# A minibinder against a MarR family regulator

The target was a MarR family winged helix-turn-helix transcriptional regulator from Ezakiella.

Target sequence: MNDKKFNDDIVEIEEYIRYLDWKIRLKGRTILADEDITPLQFYALQMIKYQNGKATPKYLTNLLKIAPSTVSDMIRKMEETGYIKKEVTEYDKRSFYIDVTDKGNRVIDDVIEERHKFLQKCLADESDQEIEKIREGLKHLYEVLKKQ

Starting 75-residue binder: MTYREIVLGSGVPVPPDQLDLLDEFAREAAAENDSGDPFELARQVIIRYPESRGFSPEQARELADEAVEIVKAFQ

Here is the predicted structure of the unmutated complex.
Amino acid sequence: MNDKKFNDDIVEIEEYIRYLDWKIRLKGRTILADEDITPLQFYALQMIKYQNGKATPKYLTNLLKIAPSTVSDMIRKMEETGYIKKEVTEYDKRSFYIDVTDKGNRVIDDVIEERHKFLQKCLADESDQEIEKIREGLKHLYEVLKKQ
Amino acid sequence: MTYREIVLGSGVPVPPDQLDLLDEFAREAAAENDSGDPFELARQVIIRYPESRGFSPEQARELADEAVEIVKAFQ
């Protein structure tokens, strides 16, 4: 027991958070089969959103490490299917920023909703009291970490 | 479709500053068994990456199988 750097509770809490985060994220992606967006395009869509309207083709080329022509084709397709929009800069008409459309935001929200559906299915046989215990334990940890 | 495109598309949470590490894992996996299949290469990368982050071999294999199958559904 005392030979360990950390007690079992700390080790297990970190492991559970890490594994559950991965598992839930993977499940949310299953709904993309119903959209006209590929999984790679969805990854790019999320990264574009995190740039808050300042994503560029160069940003995506560096991020994805794929040919600039492939990035250009991807941007064209995603604009054609309505997930992103281009915003031209004043100083160089061949330069543009890329931002997410309402449709793009909706598919991001649909992935998150699928995570909720997955949790709901997994917890379907749990009582309200059992679900409350899980929620309260997670909330307590959240409040402790939020103070940092 | 490259192994990197498969890994990134699957939703595996790899921070951008660790993407070069995935290339190293891919080189290691290819050196051990070059099947020529980018999905198998991606599986091997997704096994190695979570193992390097402290997941058990069983957890890593489970997550890798699920991640690859998600992207395959779009073939």

All structures and binding outcomes here were computed from models of the complex, and none was measured.

## The end of helix 4 and other contact sites

The first step made two swaps in the binder's helix 4, E62D and F74A. E62 had formed a hydrogen bond with target Y19 and a salt bridge with K23, while F74 lay against target L32, A33 and P39. Predicted binding improved, and this design became the template for further swaps. D62 kept both polar contacts, A74 still reached L32 and P39, and binder I70 gained contact with target R29. Removing the bulky ring may have let the helix settle closer, although neither swap was tested alone.

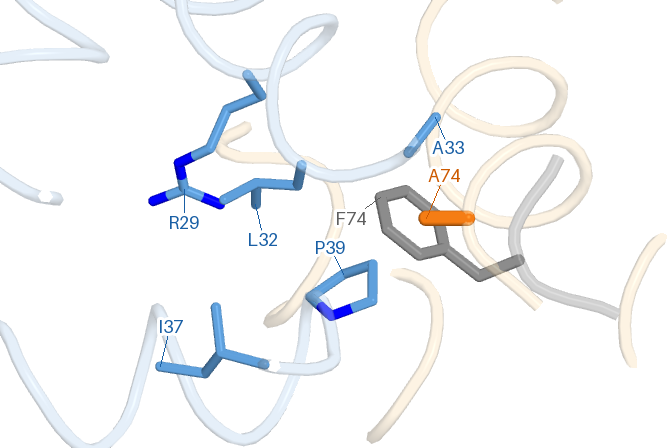
F74A beside target R29, L32, A33, I37 and P39, with the old side chain gray, the new one orange and target residues blue. These views use one predicted model apiece and draw its polar contacts as dashes; the description keeps to bonds found in a majority of the models.

Next came I70Q, at a helix 4 residue that rested on target L26, R29 and T30. The design ranked far worse, with no reliable binding arrangement. This template may have depended on isoleucine's nonpolar contact, and it kept I70.

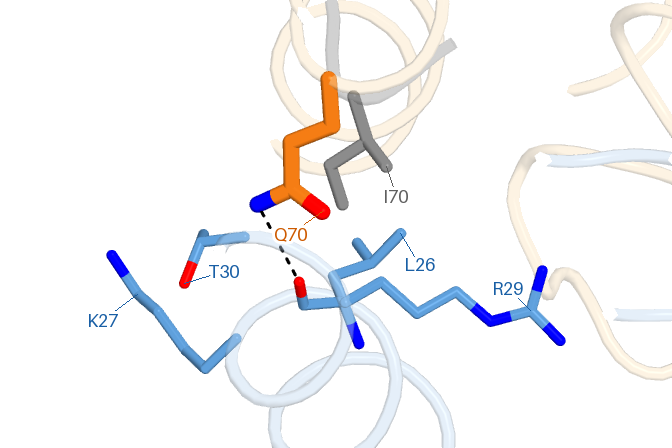
I70Q with target L26, K27, R29 and T30.

The third step combined E5I, F55Y and A73Y. In helix 1, E5 had touched target L40; the loop residue F55 lay against target R18, Y19 and W22; and A73 in helix 4 grazed target A33. Predicted binding was greatly reduced. The complex could not be modelled with confidence, and no single swap could be blamed.

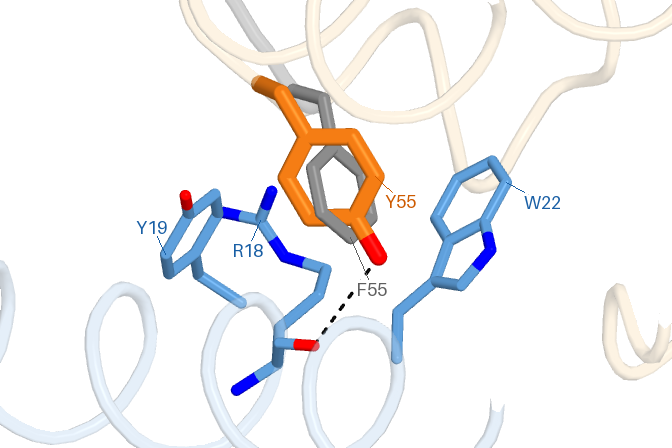
F55Y with target R18, Y19 and W22.

A74I enlarged the alanine that sat against target L32 and P39. The modelled interaction got weaker, so alanine stayed. Isoleucine retained both contacts and added target R29, which suggested that touching more residues did not compensate for fitting a branched side chain into this spot.

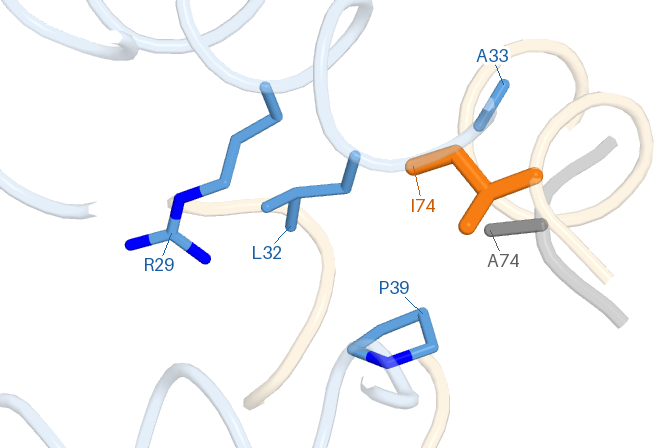
A74I with target R29, L32, A33 and P39.

## Helix 2 and the middle of helix 4

The following step paired L19Y with D20A in helix 2. Binder L19 had only brushed target Y43 and L63, whereas D20 formed a salt bridge with target K65. The pair ranked far worse and gave no dependable model. Losing the charge pair or accommodating a large ring could each have been responsible.

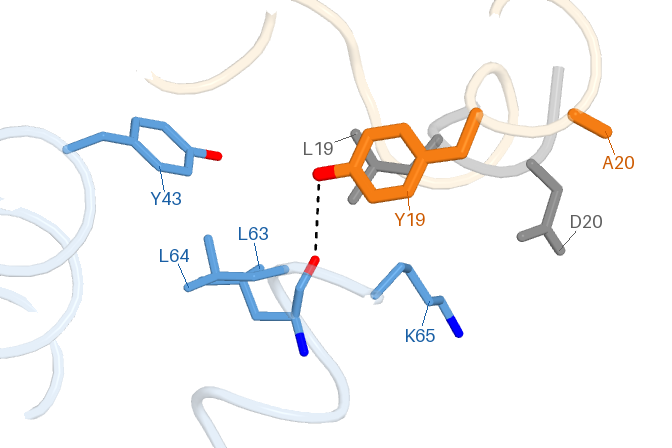
L19Y and D20A with target Y43, L63, L64 and K65.

L63E replaced the binder's helix 4 leucine that lay against target Y19 and W22. Predicted binding fell sharply, and the binder's placement became uncertain. A carboxylate was probably a poor substitute, since covering these aromatic rings with it would mean giving up its surrounding water.

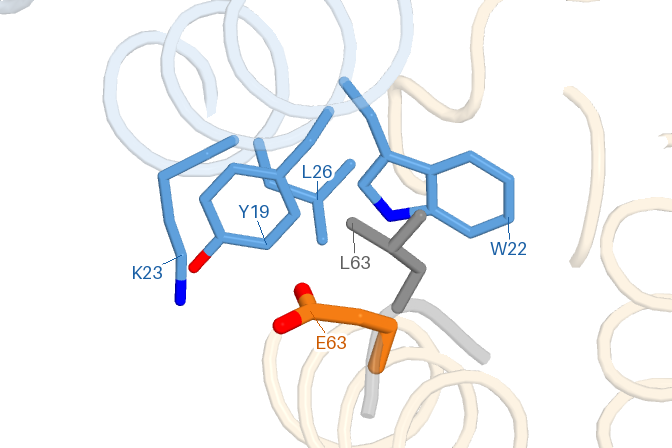
Binder L63E with target Y19, W22, K23 and L26.

One turn along, A67E changed a residue in contact with target L26. The design ranked worse and was set aside. E67 kept that contact, touched and hydrogen-bonded to target W22, and formed a salt bridge with R29. In helix 1, however, R4 lost target K65 and L8 lost target Y43. The longer side chain may have shifted the binder, at a cost its new bonds did not repay.

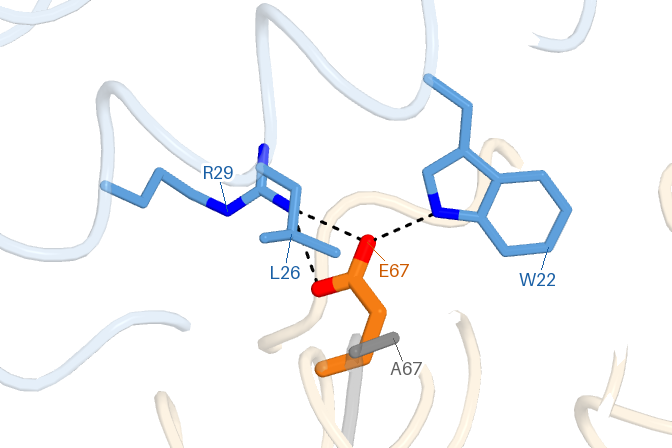
A67E with target W22, L26 and R29.

## Helices 1 and 3 and the tryptophan patch

E5Q and Y49T were tried together, at residues touching target L40 and W22, respectively. Predicted binding was essentially unchanged, and the template stood. Q5 still met L40, but T49 in helix 3 scarcely reached W22. Binder I46 and E51 moved into contact with the tryptophan as P50 left it, so neighbors may have made up for the missing tyrosine.

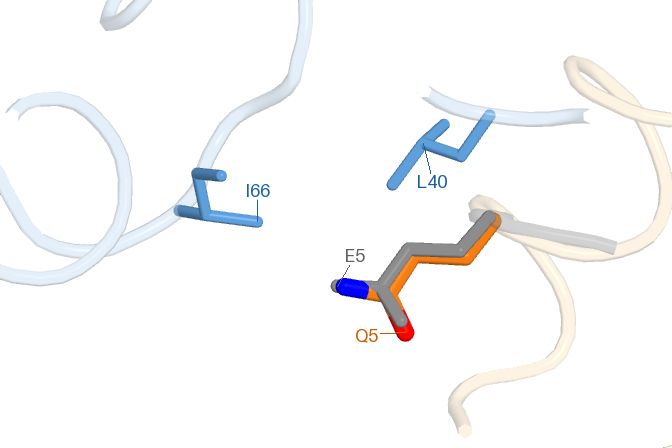
E5Q with target L40 and I66.

P50A altered another helix 3 residue resting on target W22. The modelled interaction grew stronger, and this design became the template. A50 still touched W22, and the only other contact change was binder Q59 leaving target Y19. The contacts did not explain the gain, though alanine may have suited the helical backbone better than proline.

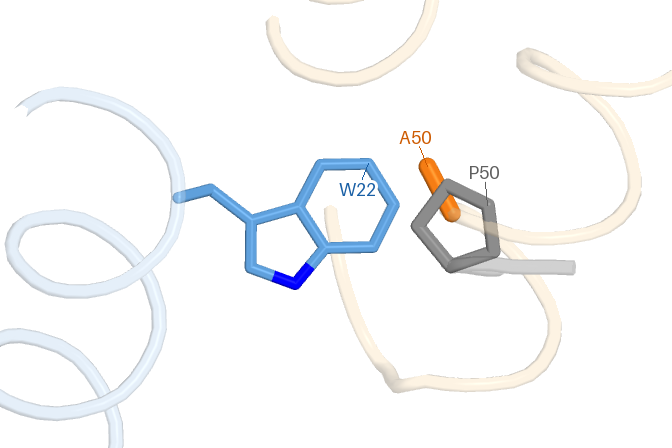
P50A with target W22.

The next step joined E5I, V12L and A50D. E5 had touched target L40, while the loop residue V12 and A50 both met target W22. The result ranked far worse. I5 added target I66, L12 stayed on W22, and D50 hydrogen-bonded to it. Binder A67 also reached W22, but Y49 and F55 both lost it. Disrupted aromatic packing was a plausible cause, though not traceable to one swap.

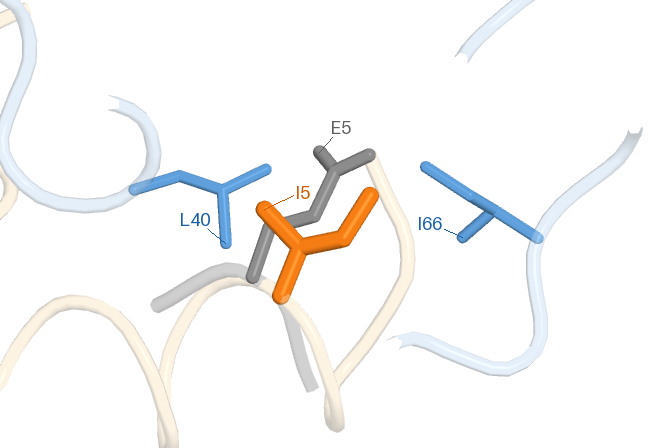
E5I with target L40 and I66.

A50K, R53Q and A74L followed. A50 had rested on target W22, R53 in helix 3 made a backbone hydrogen bond with target R18, and A74 touched target L32 and P39. Predicted binding dropped steeply. The new residues preserved these contacts, and L74 added target A33. Yet binder Y49 and F55 again came away from W22, and P13 from target R25, perhaps because larger residues at 50 or 74 displaced the binder.

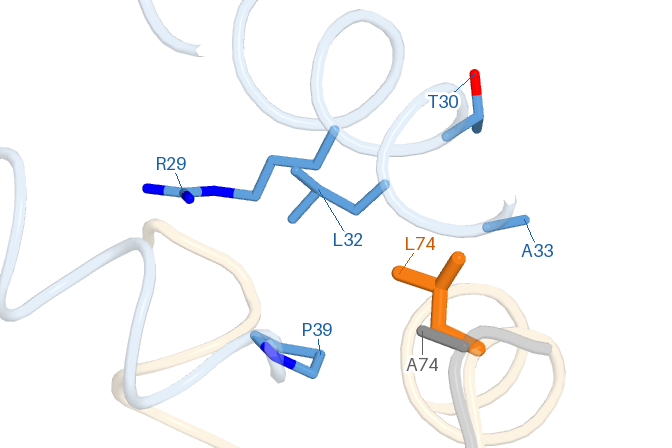
A74L with target R29, T30, L32, A33 and P39.

R4Q removed a helix 1 positive charge that lay against the likewise positive target K65. The design ranked worse, so R4 remained. Q4 hydrogen-bonded to the backbone of target L64, but binder D23 lost its salt bridge with K65. That loss may have outweighed any relief from repulsion.

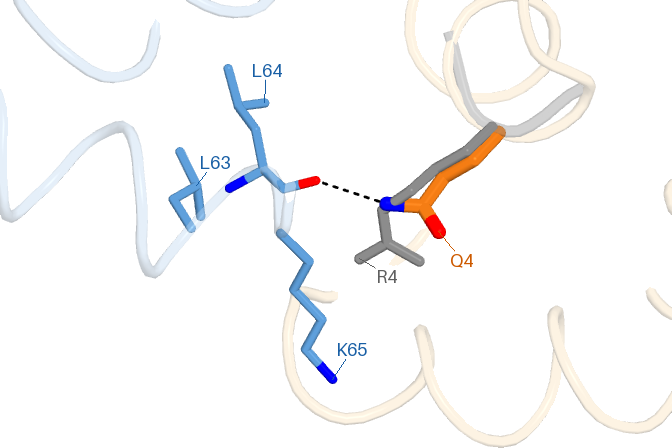
R4Q with target L63, L64 and K65.

Another step brought together L8I, A50L and L63Q. Binder L8 had touched target Y43, A50 touched target W22, and binder L63 covered target Y19 and W22. The modelled interaction became much weaker. All these contacts persisted, and I8 added target L40 and L64, but binder G9 lost its backbone hydrogen bond with target R29 and R4 left K65. A polar residue at 63 or extra bulk at 50 may have contributed.

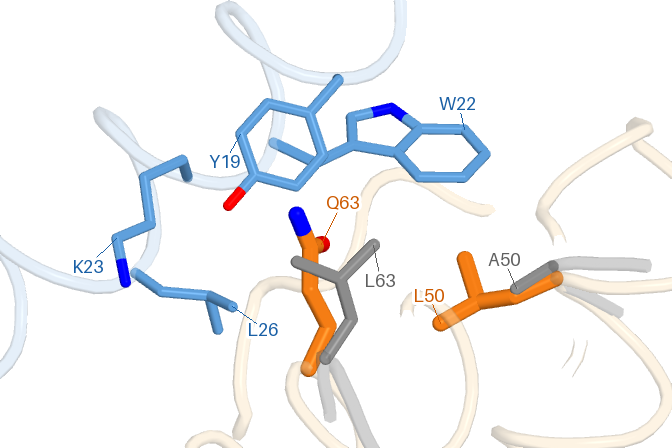
Binder L63Q and A50L with target Y19, W22, K23 and L26.

## Along helix 4 and the neighboring contacts

Q18D, D62E and I70Q were then applied together. In the template, neither Q18 in helix 2 nor D62 had a lasting target contact, while I70 lay on target L26, R29 and T30. Predicted binding improved, and all three swaps entered the template.

D18 made no stable contact. The restored E62 touched and hydrogen-bonded to target Y19 and paired with K23. Q70 lay against target L26 and R29 and hydrogen-bonded to the backbone of G28 and R29. These bonds plausibly helped, but I70Q alone had ranked far worse earlier. Its effect apparently depended on the accompanying swaps or on A50.

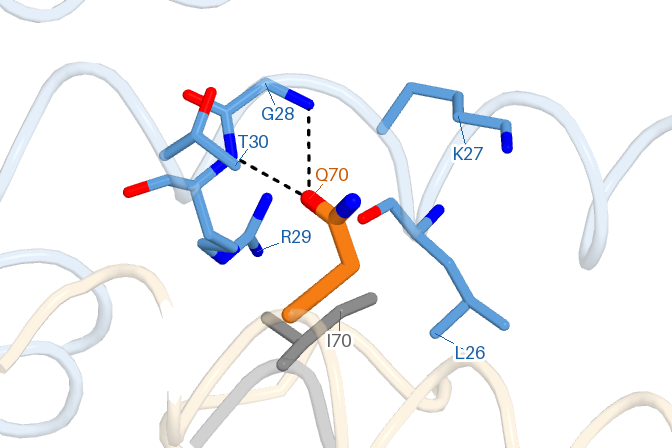
I70Q with target L26, K27, G28, R29 and T30.

V12L, L19T and Y49K changed two binder residues on target W22, namely V12 and Y49, along with L19, which now touched target K65. This variant ranked far worse. L12 and K49 both met W22, and L12 added target L26, but T19 only skimmed target L63 and K65. Binder Q70 also lost its bond to target G28. The swaps may have unsettled the fit, though their separate effects were unresolved.

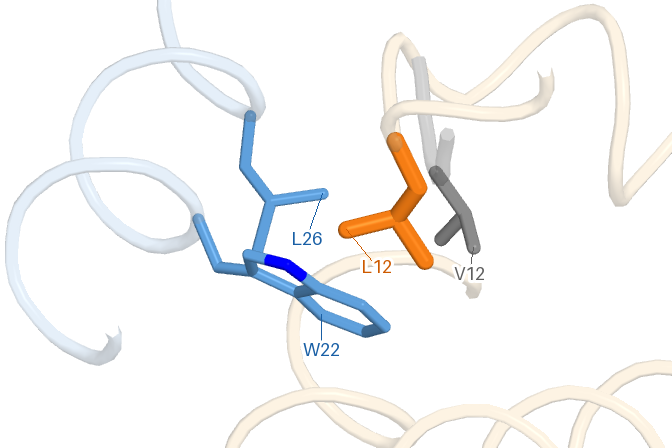
V12L with target W22 and L26.

L63R was combined with E66H in helix 4. Binder L63 had covered target Y19 and W22, while E66 touched target L26 and formed salt bridges with K23 and K27. Predicted binding was severely reduced, and no trustworthy complex emerged. Removing an acid and adding an arginine near these lysines probably spoiled the charge match, besides sacrificing the leucine's packing.

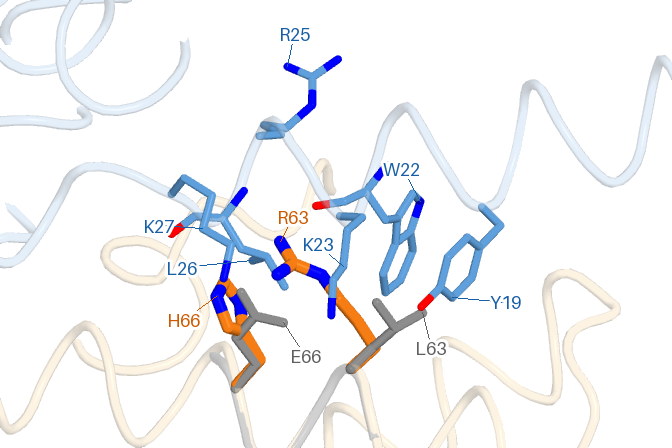
L63R and E66H laid onto the template's pose, with target Y19, W22, K23, R25, L26 and K27.

## The interface as a whole

The best design differed from the start by Q18D, P50A, I70Q and F74A. It ranked far better than the starting binder, and its interface was predicted with confidence.

Final sequence: MTYREIVLGSGVPVPPDDLDLLDEFAREAAAENDSGDPFELARQVIIRYAESRGFSPEQARELADEAVEQVKAAQ

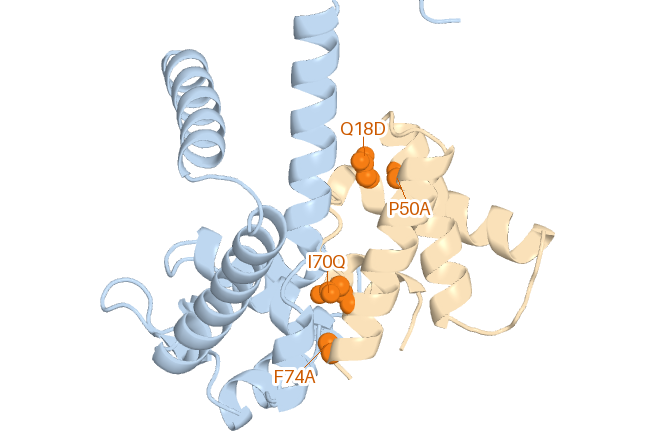
The final complex, with the target pale blue, the binder pale orange and the changed side chains as orange spheres.

The predictions favored nonpolar cover for target Y19 and W22. Binder F55 and L63 touched both, with V12, P13, Y49 and A50 also around the tryptophan. Every design with a polar or charged residue at 63 ranked far worse, although only glutamate was tested alone. Position 49 appeared more tolerant.

Nearby, the models favored glutamates at binder 62 and 66 facing target K23 and K27. Glutamine at 70 could bond to the backbone of target G28 and R29, but was favored only in combination with other swaps. Near target K65, arginine at binder 4 was preferred to glutamine despite the like charges.

Alanine was the favored residue at binder 50, 67 and 74, against target W22, L26 and the L32/P39 patch, respectively. The predictions argued against adding bulk or charge at these sites merely to gain contacts, particularly when packing elsewhere was lost in exchange.